# Side-chain swaps in a minibinder against a Bifidobacteriaceae restriction endonuclease

Target, a restriction endonuclease from Bifidobacteriaceae or possibly one domain of it: METTRIWDSRNSRHATIEHETLRPCPFCGGTPRIDDDVDDTTERYTVRCNCGGSMPGRYVPFDPSFQARVTCLYSAVERWNRRG

Starting design, a 64-residue minibinder: NLNPDDYLIRIFRTGGRMRLIVFRPEGSKRRAIAVVTVPLKEGDVVEDLVARLLRMAEEKLRAQ

The two are predicted to dock like this:
Amino acid sequence: METTRIWDSRNSRHATIEHETLRPCPFCGGTPRIDDDVDDTTERYTVRCNCGGSMPGRYVPFDPSFQARVTCLYSAVERWNRRG
Amino acid sequence: NLNPDDYLIRIFRTGGRMRLIVFRPEGSKRRAIAVVTVPLKEGDVVEDLVARLLRMAEEKLRAQ
């Protein structure tokens, strides 16, 4: 298991989300990371490898809620680990 | 390691169910403050169950 911190603006507090360890990249064997894709309108999580492999999580457009972001993070991790 | 000021959220499968636990930090320990569970059936979209569990946990904490 590993953890990712997500900001919860409603409570002005971080939450630590415990999730499965990311499997090595199926293309290069390298260690992936979780990126917080940041722009002014979208906060979502993507598992990404330096080789270019990526797996974005499921998100709801225009829903910046903490619940949506945690769901996106979990989705990204699950989808990534199922590719291997 | 965990930041001592963070809530910890654990989401996992157990016995044909999916469970989410919210922990509040208390010094060196964590106290479970919400436990919510939904059935996990073949064909379920896991991401939908996670969203549902999060909503259930929020409602439970708000009612306290």
């Amino acid at each position: 298991m590993e953890t990712t911190r997500i900001w919860d603006s409603r409570n002005s507090r971080h939450a630590t989300i415990e999730h499965e360890t990311l499997r090595p990249c199926p293309f290069c064997g390298g260690t992936p990371r979780i990126d917080d894709d940041v722009d002014d309108t979208t906060e979502r999580y993507t598992v990404r490898c330096n080789c270019g492999g990526s797996m974005p999580g499921r998100y709801v457009p225009f829903d910046p809620s903490f619940q949506a972001r945690v769901t996106c993070l979990y989705s990204a991790v699950e989808r990534w680990n199922r590719r291997g | 390691n965990l930041n001592p000021d963070d809530y910890l959220i654990r989401i996992f499968r157990t016995g044909g169910r999916m469970r989410l636990i919210v922990f509040r930090p208390e010094g060196s320990k964590r106290r479970a403050i919400a436990v919510v569970t939904v059935p996990l059936k073949e064909g379920d979209v896991v991401e939908d169950l996670v969203a549902r569990l999060l909503r259930m946990a929020e409602e439970k904490l708000r009612a306290q």

The site has two parts. A target strand running from Arg13 to Glu18 pairs through backbone hydrogen bonds with the binder's first strand. Beside it, a helical face spanning target Phe66 to Arg79 meets the binder's helix, with target loop residues Arg10 and Arg58 supplying salt bridges. All structures here are computed, and every binding effect is a prediction drawn from them, not a measurement.

## The paired strand and its surroundings

The variant I9L+L54Q probably leaves the binder holding the target more tightly, as modelled, and becomes the running best. Binder Leu9, on the first strand, keeps isoleucine's backbone bonds to target Thr16 and Glu18 and its contact with Ile17 and Phe66. On the binder helix, Gln54 lies against target Gln67 and Val70 as leucine did, but its amide adds hydrogen bonds to Thr71 and the Gln67 backbone. Binder Arg30 also gains a salt bridge to target Glu18. The new polar bonds may explain the gain, though neither swap is tested alone.

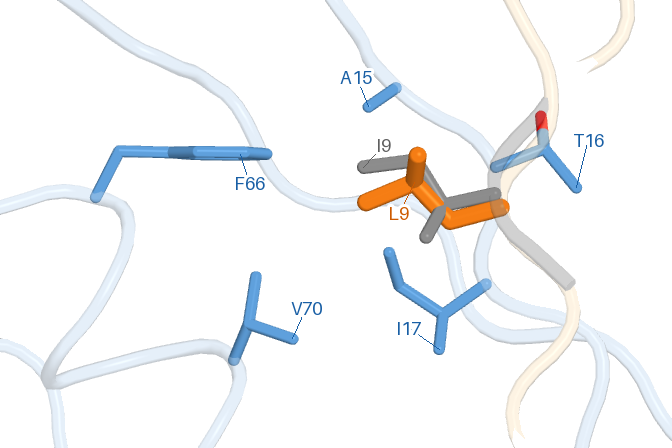
I9L near target Thr16, Ile17, Phe66 and Val70, with the old side chain gray, the new one orange and target residues blue. Only one of the repeated predictions is pictured each time, with dashes for its possible hydrogen bonds; the discussion ignores those that don't recur across predictions.

When R13P is introduced into the binder's first strand, the predicted complex is far weaker. Binder Arg13 forms a salt bridge with target Glu78, whereas the variant cannot be placed reliably on the target. Proline removes both the charge and a backbone NH, and either loss could matter.

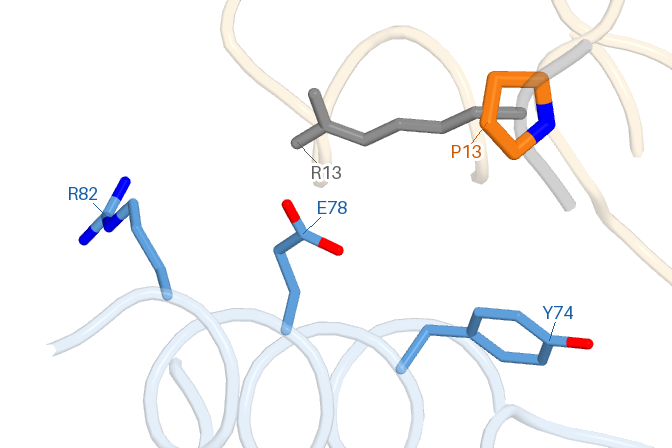
R13P with target Tyr74, Glu78 and Arg82.

For R30E, the predicted change in binding is a large decrease. Arg30, on the binder's third strand, pairs with target Glu18; with glutamate there, no dependable bound arrangement emerges. The reversal likely turns attraction into repulsion.

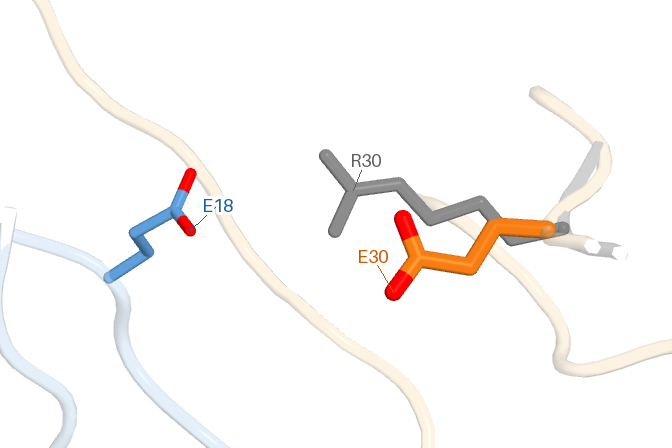
R30E beside target Glu18.

With L8N, computed affinity falls far below the running best. Leu8 of the binder's first strand rests on target Thr16, while asparagine only grazes Thr16 and Glu18. Binder Ile11 gains a backbone bond to target Glu18, but binder Asp48 loses its salt bridge to target Arg58. A nonpolar side chain may cover Thr16 better than an amide does.

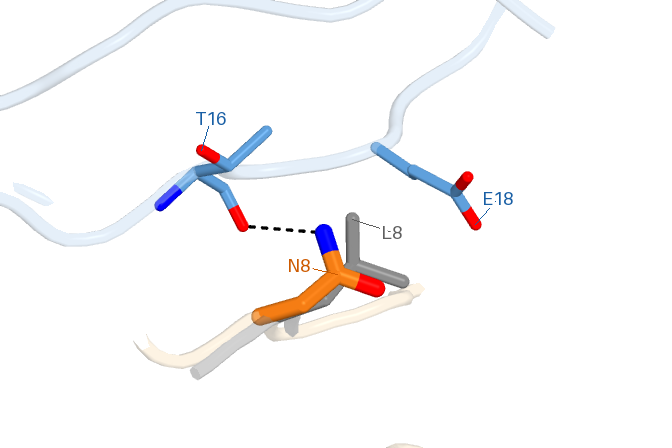
L8N with target Thr16 and Glu18.

## The binder helix

D48Y is expected to leave the binder much less tightly bound. Binder Asp48 forms a salt bridge with target Arg58, and the tyrosine variant has no trustworthy docking position. A bulky neutral ring seems a poor substitute for that carboxylate.

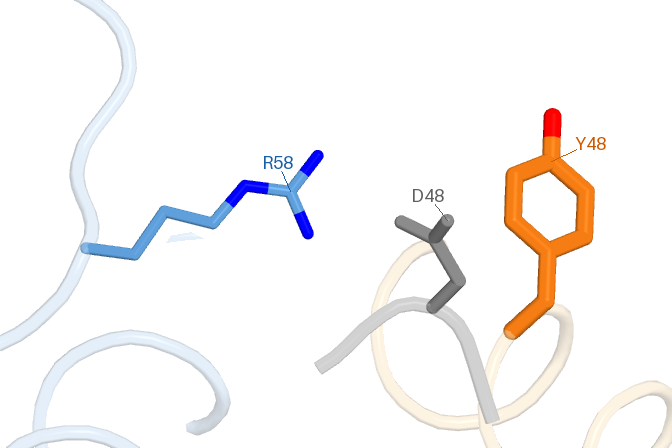
D48Y laid onto the earlier design's pose, beside target Arg58.

Once V50L is made, the modelled complex is much weaker. Like valine, binder Leu50 contacts target Thr71 and Tyr74, but binder Met18 loses touch with Tyr74 and the bridge from binder Asp48 to target Arg58 breaks. Leucine branches farther from the backbone and may shift how the helix sits.

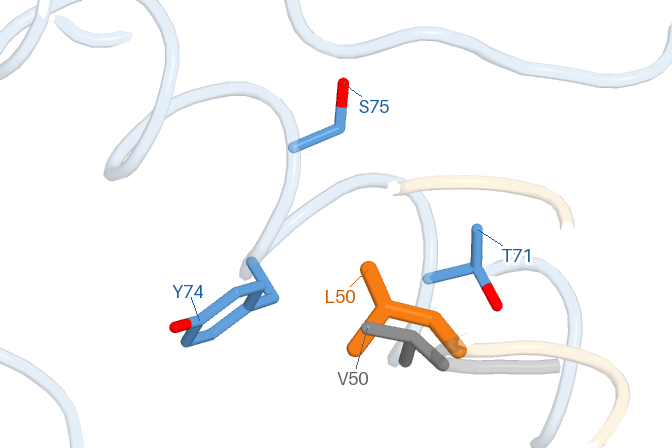
V50L with target Thr71, Tyr74 and Ser75.

For R55K, the computed change in binding is essentially none, and the running best keeps arginine. Binder Arg55 only brushes target Gln67, and lysine makes no lasting contact. A swap that preserves charge at the rim appears to matter little, even though binder Ile11 gains a backbone bond to target Glu18.

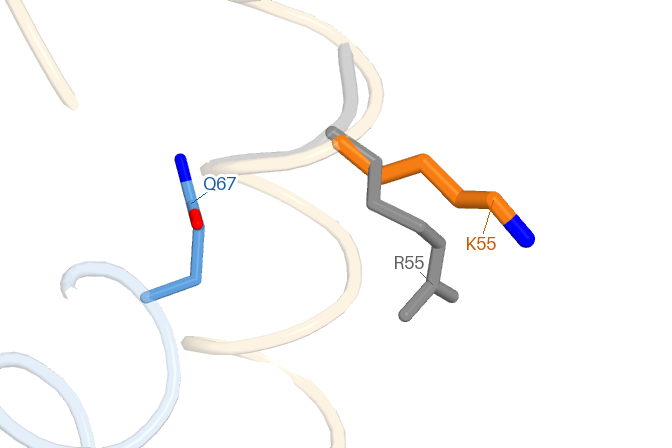
R55K beside target Gln67.

## Where the target's strand and helix meet

Predicted affinity for L9K+E47K declines steeply from the running best. Binder Leu9 sits against nonpolar target Ile17 and Phe66, while Glu47 on the binder helix bonds to target Ser75 and pairs with Arg79. The variant's placement is uncertain. Either a charge among nonpolar groups or a lysine facing arginine could be responsible.

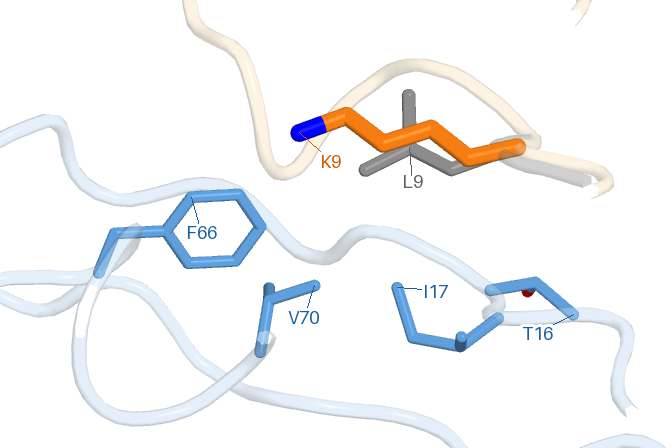
L9K from the double swap, laid onto the earlier design's pose, with target Ile17, Phe66 and Val70.

L9K alone probably leaves the binder far less tightly bound, by the same kind of prediction. Again no reliable complex replaces the leucine contacts with target Ile17 and Phe66, plausibly because burying a charge is costly. This swap suffices for a large loss, so the separate effect of E47K remains unknown.

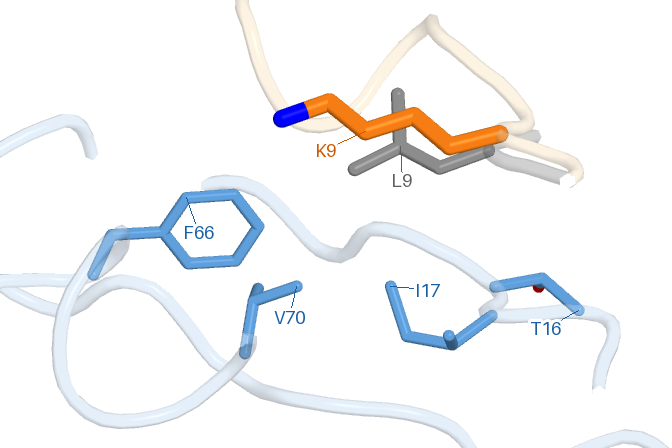
L9K alone, laid onto the earlier design's pose, with target Thr16, Ile17, Phe66 and Val70.

When L9M+R13Q is introduced, the computed complex is far weaker. Binder Met9 keeps the strand pairing and contact with target Ile17 but loses Phe66. Binder Gln13 trades the salt bridge to target Glu78 for a hydrogen bond to Tyr74. Looser packing, the missing charge pair or both could account for the result.

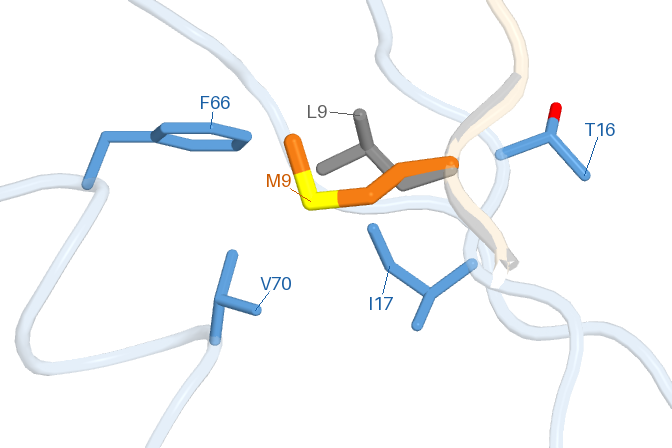
L9M with target Thr16, Ile17, Phe66 and Val70.

For Q54Y, the expected change in binding is a large decrease. Binder Gln54 hydrogen-bonds to target Thr71 and the Gln67 backbone, and the variant finds no convincing fit. Since both leucine and glutamine are accommodated here, the rigid ring may simply be too large.

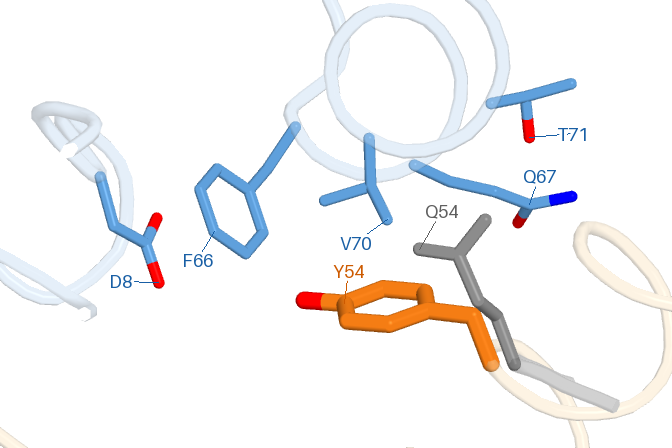
Q54Y with target Phe66, Gln67, Val70 and Thr71.

## Around target Tyr74 and Ser75

With V50I, modelled affinity improves on the running best, and the swap is carried forward. Binder Ile50 keeps valine's contacts with target Thr71 and Tyr74. That tyrosine loses binder Met18 but gains contact with binder Leu9 and a hydrogen bond to the backbone of binder Ile11. Unlike leucine, isoleucine adds a carbon while preserving valine's beta branch, which suggests that shape matters more than size.

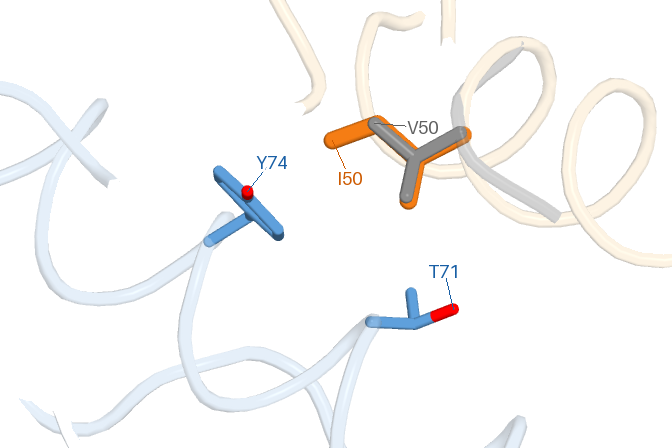
V50I with target Thr71 and Tyr74.

E47D is predicted to leave the binder holding on much less tightly. Binder Asp47 retains the contact with target Arg58, the hydrogen bond to Ser75 and the salt bridge to Arg79, but no longer reaches Thr71. The shorter side chain may strain these interactions, though the contacts alone do not explain so large a loss.

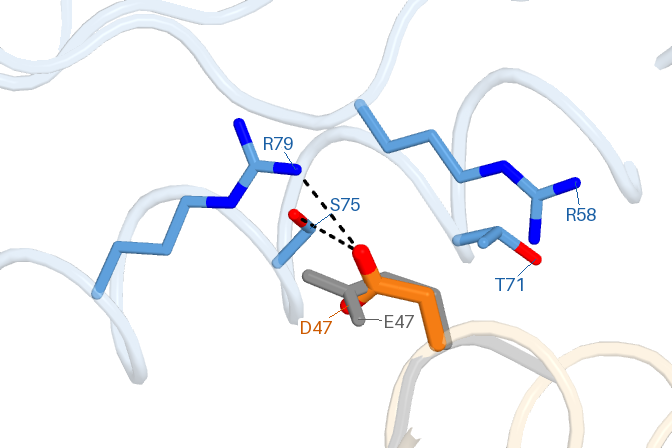
E47D with target Arg58, Thr71, Ser75 and Arg79.

When I11V is introduced, the predicted complex is about as tight as before, and isoleucine stays. On the binder's first strand, Val11 keeps both the backbone hydrogen bond and the packing with target Tyr74, although binder Leu9 loses contact with that ring. The extra carbon seems dispensable.

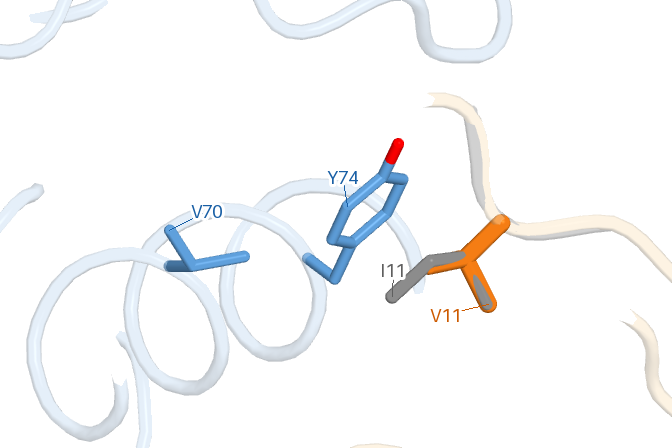
I11V with target Val70 and Tyr74.

## The binder sheet and N-terminal loop

For L9H, the modelled change in binding is a large drop. Binder Leu9 now lies against target Ile17 and Tyr74, and the histidine variant has no well-defined position on the target. As with lysine, a polar side chain appears ill suited to this nonpolar patch.

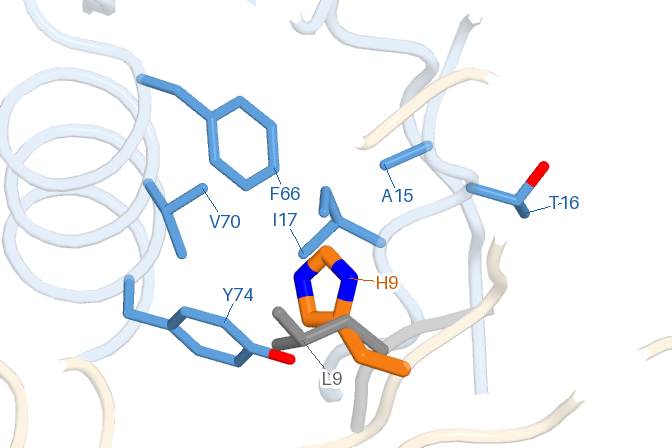
L9H laid onto the earlier design's pose, with target Ile17, Phe66, Val70 and Tyr74.

Computed affinity for D6K declines sharply from the running best. Asp6, in the binder's N-terminal loop, forms a salt bridge with target Arg5 and touches His14. The variant cannot be docked with confidence, plausibly because lysine sets a positive charge against that arginine.

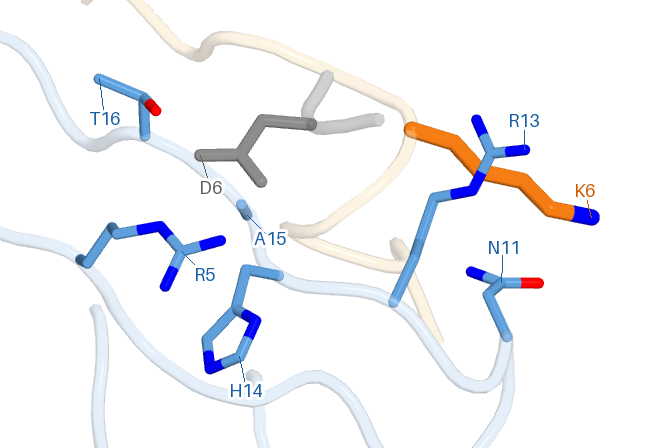
D6K laid onto the earlier design's pose, with target Arg5, His14 and Thr16.

R13L is expected to leave the binder much more loosely bound. Leucine cannot reproduce the salt bridge from binder Arg13 to target Glu78, and the bound arrangement is unresolved. Leucine suits a strand, so the lost charge, shared with the proline and glutamine variants, is the likelier cause.

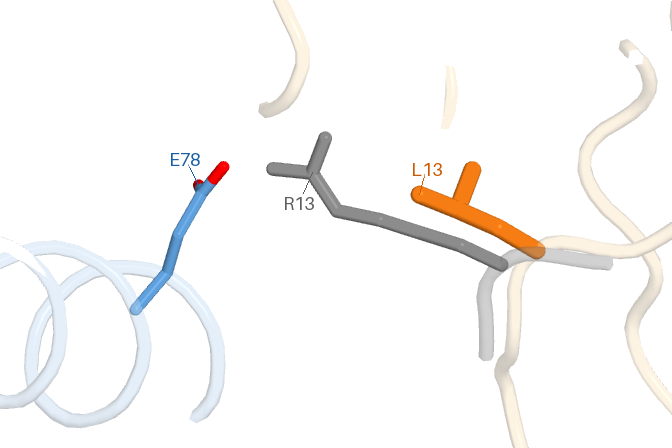
R13L beside target Glu78.

When R24E is introduced, the modelled complex is tighter, and this variant becomes the running best. Arg24, on the binder's second strand, has no persistent target contact, whereas Glu24 forms a salt bridge with target Arg13. Binder Asp5 and Asp6 gain backbone hydrogen bonds to the same arginine, and binder Tyr7 settles against target Asp8. The new acid may hold the arginine where the loop can engage it.

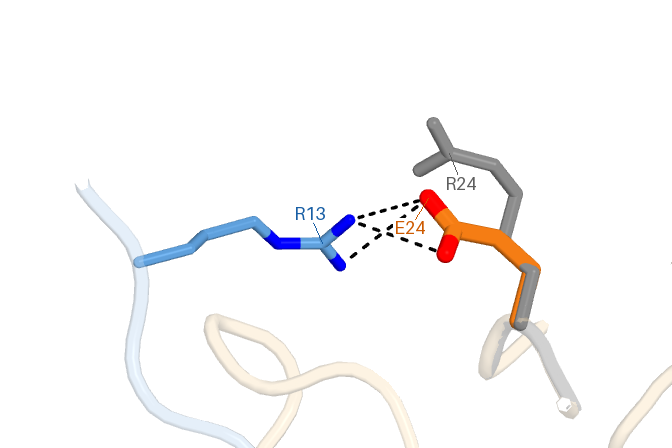
R24E beside target Arg13.

## The whole interface

The best design overall carries I9L+R24E+V50I+L54Q and is predicted to bind far better than the start, with a confidently modelled interface.

Final sequence: NLNPDDYLLRIFRTGGRMRLIVFEPEGSKRRAIAVVTVPLKEGDVVEDLIARLQRMAEEKLRAQ

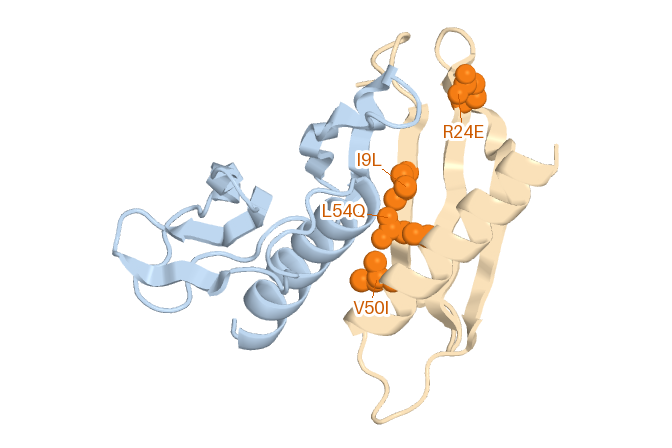
The whole final complex, with the target pale blue, the binder pale orange and side chains that differ from the start as orange spheres.

The predictions favor a binder whose Tyr7 and Leu9 pair through their backbones with target His14, Thr16 and Glu18, supported by aliphatic side chains. These are leucine at binder positions 8 and 9, isoleucine or valine at 11, and isoleucine at 50 against target Thr71 and Tyr74. Glutamine at binder position 54 offers hydrogen bonds to target Gln67 and Thr71, although its benefit is seen only together with Leu9.

Around this core, they favor complementary charges. Binder acids at 6, 24, 47 and 48 meet target Arg5, Arg13, Arg79 and Arg58, respectively, with glutamate's length preferred at 47. Binder arginines at 13 and 30 meet target Glu78 and Glu18. The predictions argue against removing or reversing these charges, and against lysine or histidine at binder position 9, asparagine at 8, leucine at 50 and tyrosine at 54.